# Substitutions in an antibody Fv against a Bauldia A/B barrel domain

An aspartate interrupts a largely nonpolar stretch of helix on the target, a stress responsive A/B barrel domain from Bauldia. An antibody approaching this site meets a negative charge right beside phenylalanine, leucine and alanine. All structures and binding outcomes here are computer predictions, not measurements.

Target sequence: MHTHTVFFWLKDDVDESGSEAFWKGLDLLTREPHVRDRRIGKPAATSRDVVDSTYACAIVLRFDDLSDHDAYQVSDEHQAFLDACLGMISRVQVYDVAETD

Starting antibody: VH: EVQLVESGGGLVQPGGSLRLSCAASGFTISYSSIHWVRQAPGKGLEWVASIQNFVGLTSYADSVKGRFTISADTSKNTAYLQMNSLRAEDTAVYYCARSRYYGFGGPGGIAYWGQGTLVTVSS VL: DIQMTQSPSSLSASVGDRVTITCRASQSIDNYLAWYQQKPGKAPKLLIYSASYLQSGVPSRFSGSRSGTDFTLTISSLQPEDFATYYCQQYDYSRFGFTFGQGTKVEIK

Here is the predicted structure of the unmutated complex.
Amino acid sequence: MHTHTVFFWLKDDVDESGSEAFWKGLDLLTREPHVRDRRIGKPAATSRDVVDSTYACAIVLRFDDLSDHDAYQVSDEHQAFLDACLGMISRVQVYDVAETD
Amino acid sequence: EVQLVESGGGLVQPGGSLRLSCAASGFTISYSSIHWVRQAPGKGLEWVASIQNFVGLTSYADSVKGRFTISADTSKNTAYLQMNSLRAEDTAVYYCARSRYYGFGGPGGIAYWGQGTLVTVSS
Amino acid sequence: DIQMTQSPSSLSASVGDRVTITCRASQSIDNYLAWYQQKPGKAPKLLIYSASYLQSGVPSRFSGSRSGTDFTLTISSLQPEDFATYYCQQYDYSRFGFTFGQGTKVEIK
Repeated sequence: MHTHTVFFWLKDDVDESGSEAFWKGLDLLTREPHVRDRRIGKPAATSRDVVDSTYACAIVLRFDDLSDHDAYQVSDEHQAFLDACLGMISRVQVYDVAETD
Repeated sequence: EVQLVESGGGLVQPGGSLRLSCAASGFTISYSSIHWVRQAPGKGLEWVASIQNFVGLTSYADSVKGRFTISADTSKNTAYLQMNSLRAEDTAVYYCARSRYYGFGGPGGIAYWGQGTLVTVSS
Repeated sequence: DIQMTQSPSSLSASVGDRVTITCRASQSIDNYLAWYQQKPGKAPKLLIYSASYLQSGVPSRFSGSRSGTDFTLTISSLQPEDFATYYCQQYDYSRFGFTFGQGTKVEIK
């Protein structure tokens, strides 16, 4: 099991139509056939000092193994997402987790 | 192989309209950005319009906003540029183009270009 | 829109010369800059993308670099086939559309 978690920060000048396109891009990206399970969201309304709520969007994707994750990374959907959306992103933070069960 | 073929250019009077087509083969335009770039005789390259088919986003140069419309028909794998209220300064070769697939090195420029189609706006 | 200021507008050079062409963006465009070569009657050809990465099939004598909003195309040893017009282009199009520089014509001396 491989869990791929990504947090996105958007550039300050991304307007409402750009934001809508970005969310559509995430929806289409995360339907890529190797993705077994997907979660997409915004920062939750929590406020402890250790909580980083500065990102705009997050995805949590599950893959059966690293090979499927690698296939996703080179997929047409992934390339189309980067083509459409990379220019809107100011920062990306990725956490890749190998499950211990 | 990736190919882009423009068509629909020709002679048109000022104030007239023309629709350019860009037929794509070797890739599916629904996953691609398609661009129109023009070049007036003896002049440099000028971006005209883009469509991000994956997310449905369109963008236009200020010189053509309100007069030109970019669109795509993904079932025909074809992009279009509808040009209205044409002016003499719109005279140019119009190229259809596609962004490079991402790989090592991050985002790409425009790697695939058609042959161009000539639009002449003259009385 | 963002402006791309390209210089020089033309230059004369001999085979074997080192040629440098510069392009300045009016605002930050990150690394979203490409260089193109165009010969008369032909479509442009992508040389460099992401400011410094060489497109497949482009000779290694071409290189690109960035310092802030200033970008440079270098041809280390000019060849006969390199006499052409060169354009820079920003492609942060989700924010600014695309913008080409005015071009630099490289002519035989």

Antibody residues are labelled heavy or light, and all others belong to the target. Numbering runs sequentially along each chain. Each design is made from, and compared with, the best so far, called the reference.

## Design 1

Heavy G56, in CDR-H2, grazes target K24. Heavy Y102, in CDR-H3, rests against L82 and makes a backbone hydrogen bond to Q79. What's the verdict on heavy G56Y/Y102I?

Result: Unfavourable, with weaker predicted binding. No reliable bound structure emerges, and the effects of the two substitutions cannot be separated.

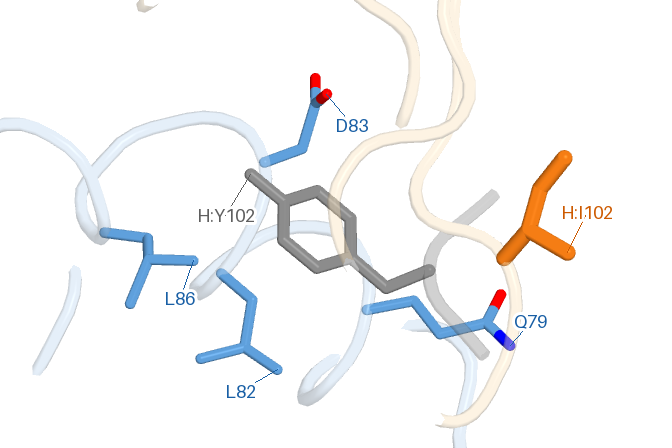
Heavy Y102I near target Q79, L82, D83 and L86, with the old side chain gray, the new one orange and target residues blue. The close-ups each come from a single predicted structure, whose polar contacts are dashed; a bond that most other predictions lack is treated as absent in the text.

## Design 2

Heavy F54, in CDR-H2, nestles against target L28, A80 and F81. Is heavy F54P harmful or helpful to the complex?

Result: Harmful, the model predicts. The variant's placement is uncertain, but proline probably covers less of this hydrophobic patch and may distort the loop.

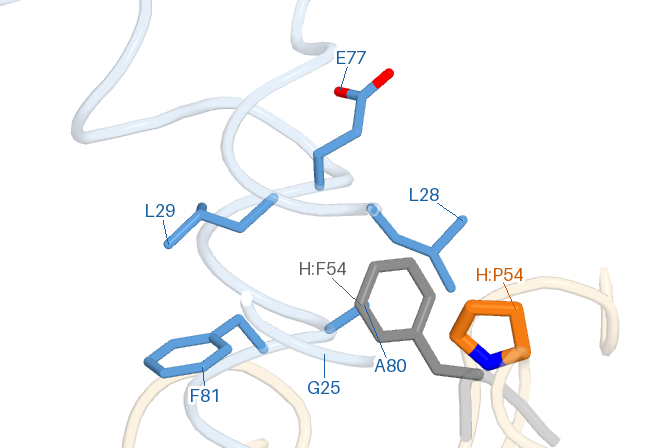
Heavy F54P, overlaid on the earlier pose, near target L28, A80 and F81.

## Design 3

Heavy L57 brushes target M88, while light Y32, in CDR-L1, lies against G87. Consider heavy L57I with light Y32P. Does the pair raise, lower or preserve binding?

Result: It lowers predicted binding and leaves no trustworthy pose. Trading an aromatic ring for proline is the more drastic change, though either substitution could be responsible.

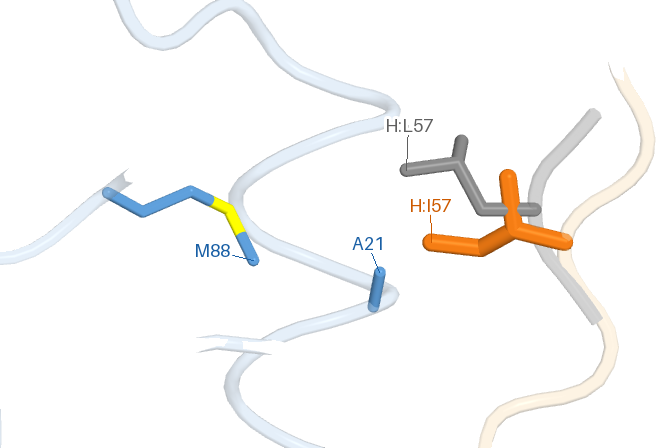
Heavy L57I near target A21 and M88.

## Design 4

Heavy F54 covers target L28, A80 and F81, whereas heavy G105 has no lasting contact. Does heavy F54W/G105L undermine what the reference does well?

Result: Yes, computed binding weakens, and the antibody cannot be placed with confidence. Tryptophan may be too bulky for the patch, or leucine may restrict CDR-H3.

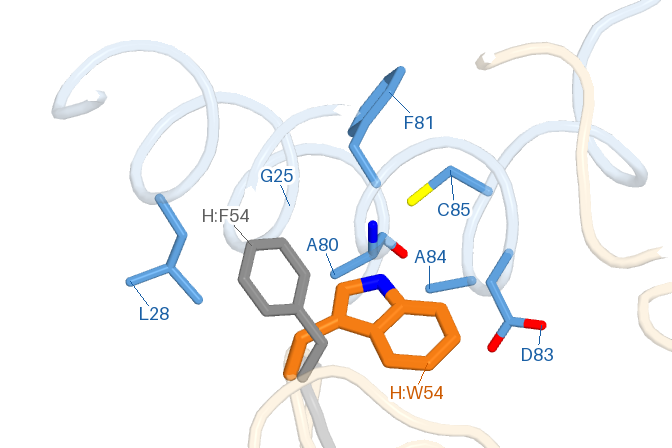
Heavy F54W, overlaid on the earlier pose, near target L28, A80, F81 and A84.

## Design 5

Light S94, in CDR-L3, just reaches target G87 and M88. What's the binding outcome of light S94R?

Result: A predicted reduction. There is no dependable structure to inspect, but a long, charged side chain may fit poorly where serine sits.

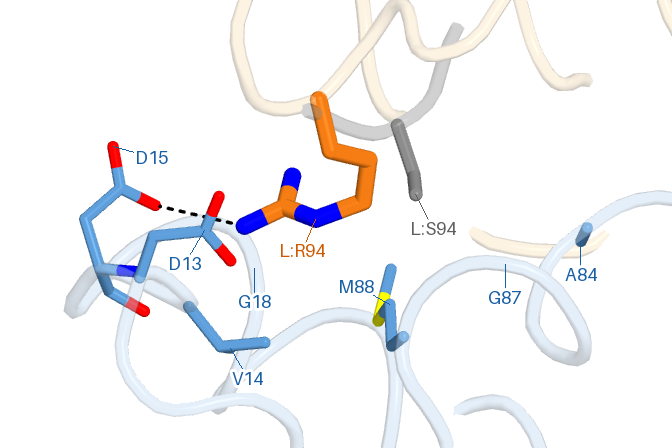
Light S94R near target D13, V14, G87 and M88.

## Design 6

Heavy Y31, in CDR-H1, leans on target D76 and A80. What's the verdict on heavy Y31S?

Result: Unfavourable, with weaker modelled binding. The new contacts are unresolved, though serine is presumably too small to replace the ring's packing. The starting antibody remains the reference.

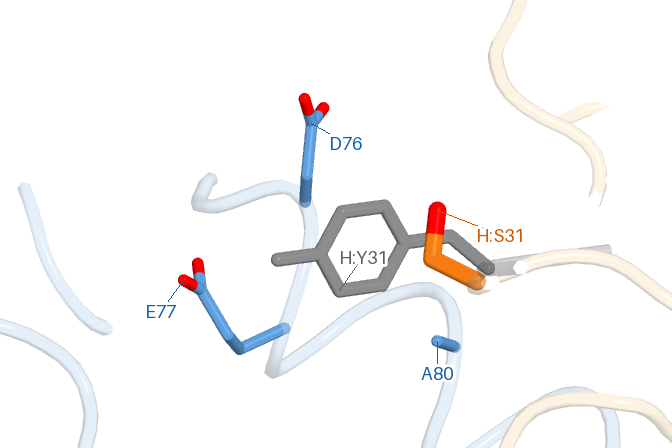
Heavy Y31S near target D76, E77 and A80.

## Design 7

Heavy Y101, in CDR-H3, sits against target Q79. Is heavy Y101R harmful or helpful to the complex?

Result: Helpful in the prediction, and it becomes the reference. The arginine only skims Q79 and D83, while neighbouring heavy Y102 gains a backbone hydrogen bond to D83. Positive charge plausibly suits this acidic helix, even without a salt bridge in this pose.

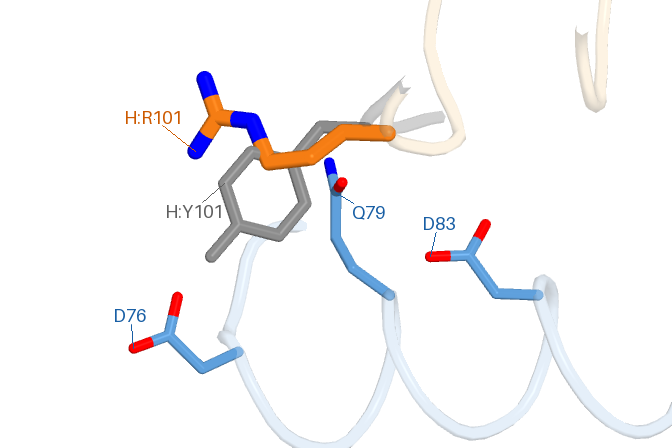
Heavy Y101R near target D76, Q79 and D83.

## Design 8

Heavy F54 presses its ring against target L28, A80 and F81. Consider heavy F54L. Does it raise, lower or preserve binding?

Result: It lowers predicted binding sharply, and no convincing pose is found. Leucine is also hydrophobic, so the patch seems to need phenylalanine's size and flat shape as well.

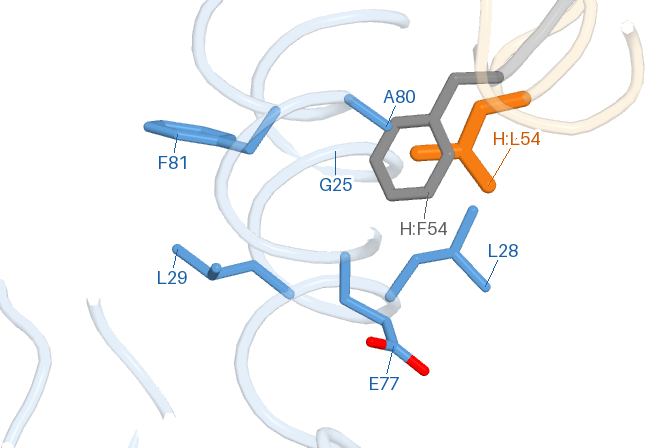
Heavy F54L near target L28, A80 and F81.

## Design 9

Heavy S99, at the start of CDR-H3, makes no consistent target contact. Does heavy S99R undermine what the reference does well?

Result: No, predicted binding improves, and the substitution is kept. Arginine forms a salt bridge with target D83 and a hydrogen bond to its backbone, probably spanning a gap that serine cannot.

Elsewhere, heavy S33 gains hydrogen bonds to D83, and heavy R101 bonds to the V74 backbone. Hydrogen bonds from heavy Y31 to E77 and from the heavy Y102 backbone to D83 disappear.

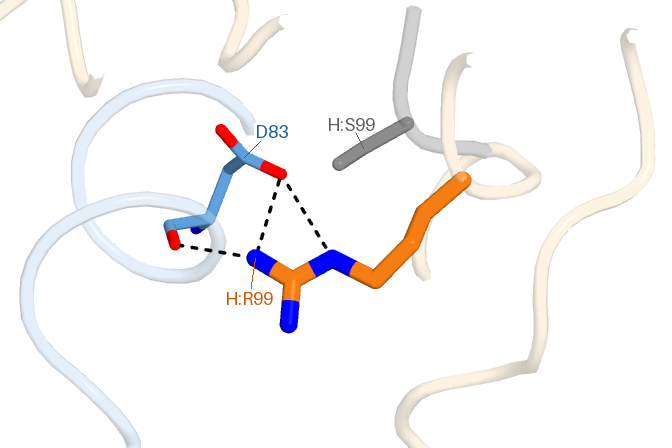
Heavy S99R near target D83.

## Design 10

Heavy F104 has no steady partner on the target, and light Y93 rests on G87. What's the binding outcome of heavy F104I with light Y93G?

Result: A predicted improvement, and both carry forward. Heavy I104 also lacks a steady contact, and light G93 only grazes K11 and G87. The contacts do not explain the gain, and neither substitution can be credited alone.

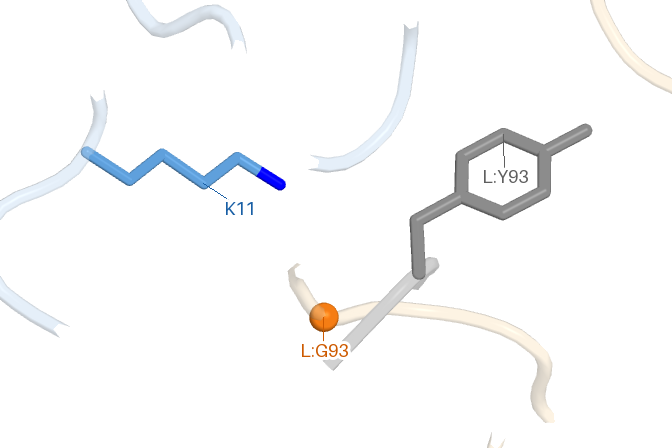
Light Y93G near target K11, with the old antibody overlaid on the new pose.

## Design 11

Heavy P107, in CDR-H3, lies against target L86. What's the verdict on heavy P107L?

Result: Neutral. Predicted binding is about the same, so the reference keeps proline. Leucine lightly touches L82, D83, L86 and G87, while heavy R99 and heavy R101 lose their hydrogen bonds to the target backbone. The wider contact may offset those losses.

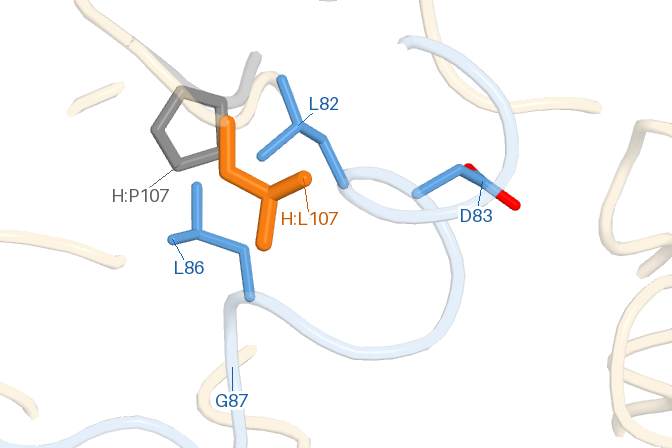
Heavy P107L near target L82, D83, L86 and G87.

## Design 12

Heavy R101 now hydrogen-bonds to the target V74 backbone, forms a salt bridge with D76 and packs against Q79. Is the reversion heavy R101Y harmful or helpful?

Result: Harmful to predicted binding. Tyrosine retains only the Q79 packing, which suggests that arginine's advantage lies in its charge and polar reach.

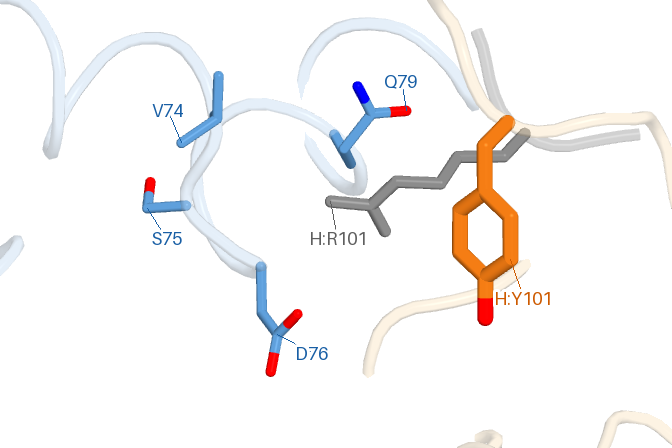
Heavy R101Y near target V74, D76 and Q79.

## Design 13

Heavy Y102 contacts target L82 and L86, and its backbone bonds to Q79. Heavy P107 also meets L86. Consider heavy Y102Q/P107A. Does it raise, lower or preserve binding?

Result: It lowers modelled binding. Glutamine keeps the Q79 and L82 contacts but loses L86, which alanine still touches. Shrinking both side chains may leave that leucine less well covered.

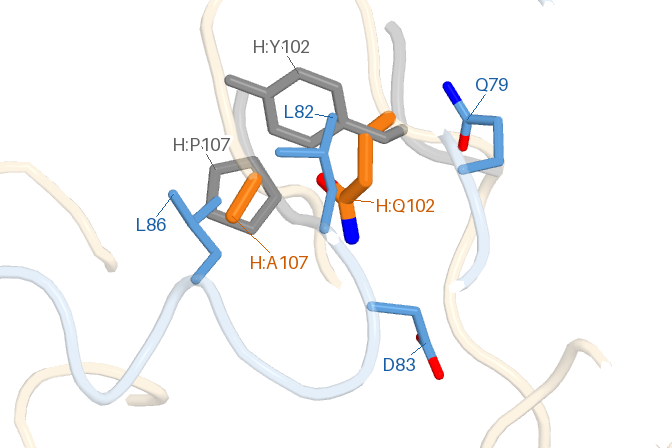
Heavy Y102Q/P107A near target Q79, L82, D83 and L86.

## Design 14

Heavy R99 forms a salt bridge with target D83 and bonds to its backbone. Does heavy R99N undermine what the reference does well?

Result: Yes, binding is expected to weaken. Asparagine hydrogen-bonds to D83 but offers no opposite charge, the likely cause of the loss. Packing also shifts: heavy F54 gains E77, heavy P107 gains L82, and heavy Y102 trades L86 for Q79.

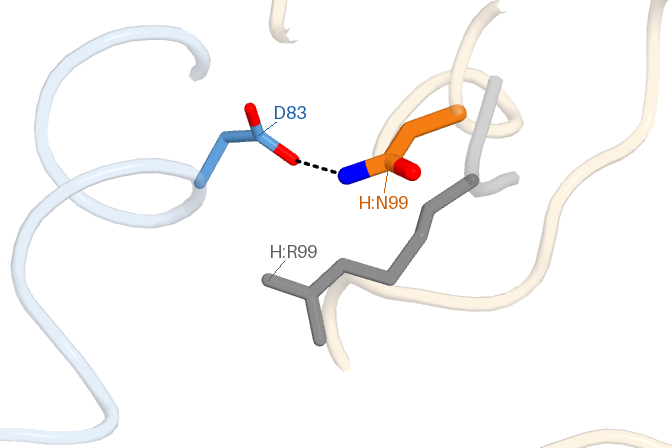
Heavy R99N near target D83.

## Design 15

Heavy Y102 lies across target L82 and L86, with its backbone bonded to Q79. Light G97, in CDR-L3, has no persistent contact. What's the binding outcome of heavy Y102Q with light G97T?

Result: A computed improvement, and the pair joins the reference. Glutamine keeps the Q79 bond and packs against L82 and D83, while threonine finds no steady target partner.

Heavy Q52 shifts its hydrogen bond from the A84 backbone to D83, heavy F54 reaches E77, and light D30 gains a salt bridge with K11. Heavy R101 loses its D76 salt bridge, and heavy P107 its L86 packing. Since heavy Y102Q also appears in the weaker design 13, the accompanying substitution seems to matter. Threonine might act indirectly by shaping CDR-L3.

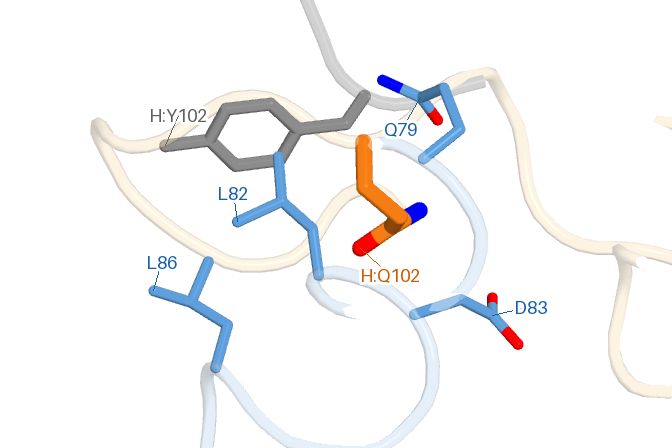
Heavy Y102Q near target Q79, L82, D83 and L86.

## Design 16

Heavy R101 bonds to the target V74 backbone and rests on Q79, while light G93 skims G87 and M88. What's the verdict on heavy R101Y with light G93R?

Result: Strongly unfavourable, with much weaker predicted binding. Tyrosine packs against Q79 and D83, and light R93 merely brushes L86 and G87. Heavy S33 and heavy R99 lose their backbone-mediated hydrogen bonds with D83, and heavy Y31 swaps A80 packing for a hydrogen bond to E77. Design 12 implicates the tyrosine, but light G93R may add to the cost.

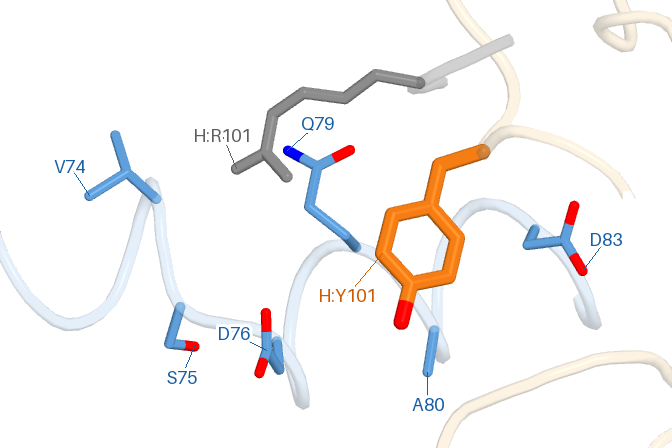
Heavy R101Y near target V74, D76, Q79 and D83.

## Design 17

Heavy R99 engages both the charged side chain and the backbone of target D83. Is the reversion heavy R99S harmful or helpful?

Result: Harmful, according to the model. Serine makes no sustained target contact, supporting the idea that this position benefits from length and positive charge.

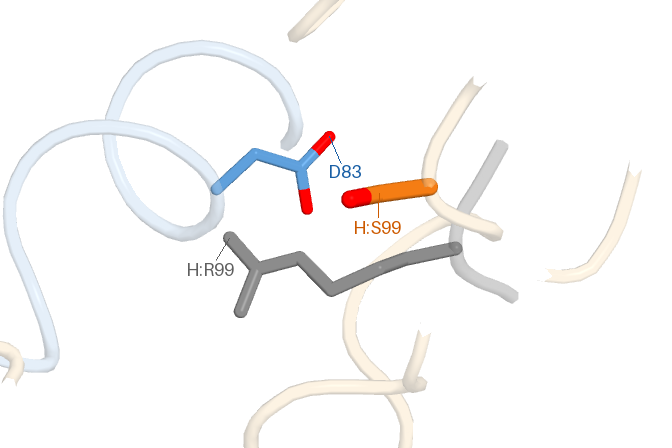
Heavy R99S near target D83.

## Design 18

Heavy V55, in CDR-H2, fits against target A21 and A84. Consider heavy V55F. Does it raise, lower or preserve binding?

Result: It lowers predicted binding, although phenylalanine contacts G25, L28, A80, F81 and A84 and makes a backbone hydrogen bond to K24. These contacts alone do not explain the loss. The ring may crowd the patch that heavy F54 occupies.

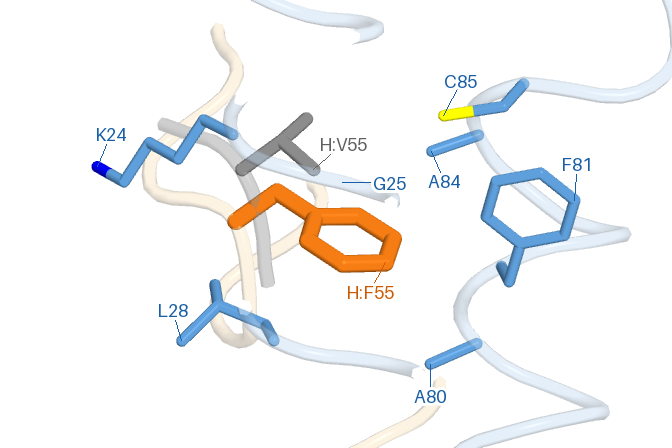
Heavy V55F near target K24, G25, L28, A80, F81 and A84.

## What does this target want from a binder?

Design 15 is the best overall, with a confidently modelled interface and far better predicted binding than the starting antibody. It carries heavy S99R/Y101R/Y102Q/F104I and light Y93G/G97T.

Final antibody: VH: EVQLVESGGGLVQPGGSLRLSCAASGFTISYSSIHWVRQAPGKGLEWVASIQNFVGLTSYADSVKGRFTISADTSKNTAYLQMNSLRAEDTAVYYCARRRRQGIGGPGGIAYWGQGTLVTVSS VL: DIQMTQSPSSLSASVGDRVTITCRASQSIDNYLAWYQQKPGKAPKLLIYSASYLQSGVPSRFSGSRSGTDFTLTISSLQPEDFATYYCQQYDGSRFTFTFGQGTKVEIK

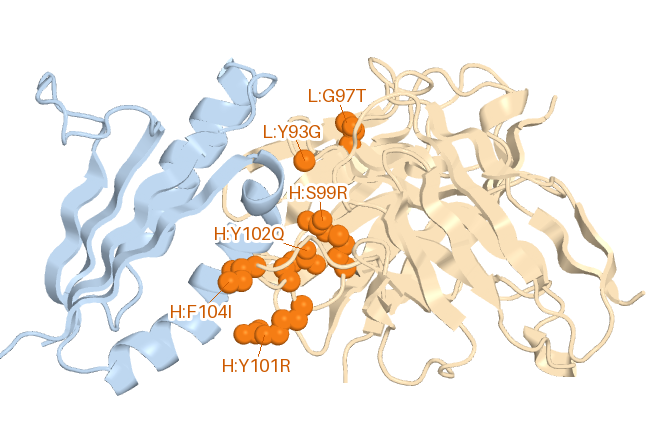
The final complex, with the target pale blue, the antibody pale orange and side chains that differ from the start as orange spheres.

The predictions favour long, positive side chains facing the target's acidic helix. Arginine outperforms serine and asparagine at heavy 99, where it pairs with D83, and outperforms tyrosine at heavy 101, where it reaches V74 and Q79. Heavy S33 and heavy Q52 add hydrogen bonds to D83.

Alongside, they favour closely sized packing residues: phenylalanine at heavy 54 over L28, A80 and F81, compact valine at heavy 55 against A21 and A84, and tyrosine at heavy 31 along D76, E77 and A80.

The light chain meets the target's loop with complementary polar groups. Light D30 and light Y32 engage K11, while light S94 and light R95 engage D13. Heavy Q102, heavy I104, light G93 and light T97 are supported only in the pairs that introduce them.

The predictions argue against proline or leucine at heavy 54, a bulky ring at heavy 55, serine at heavy 31, and removing the arginine at heavy 99 or 101. They also disfavour arginine at light 94, so added positive charge appears to help only where it fits.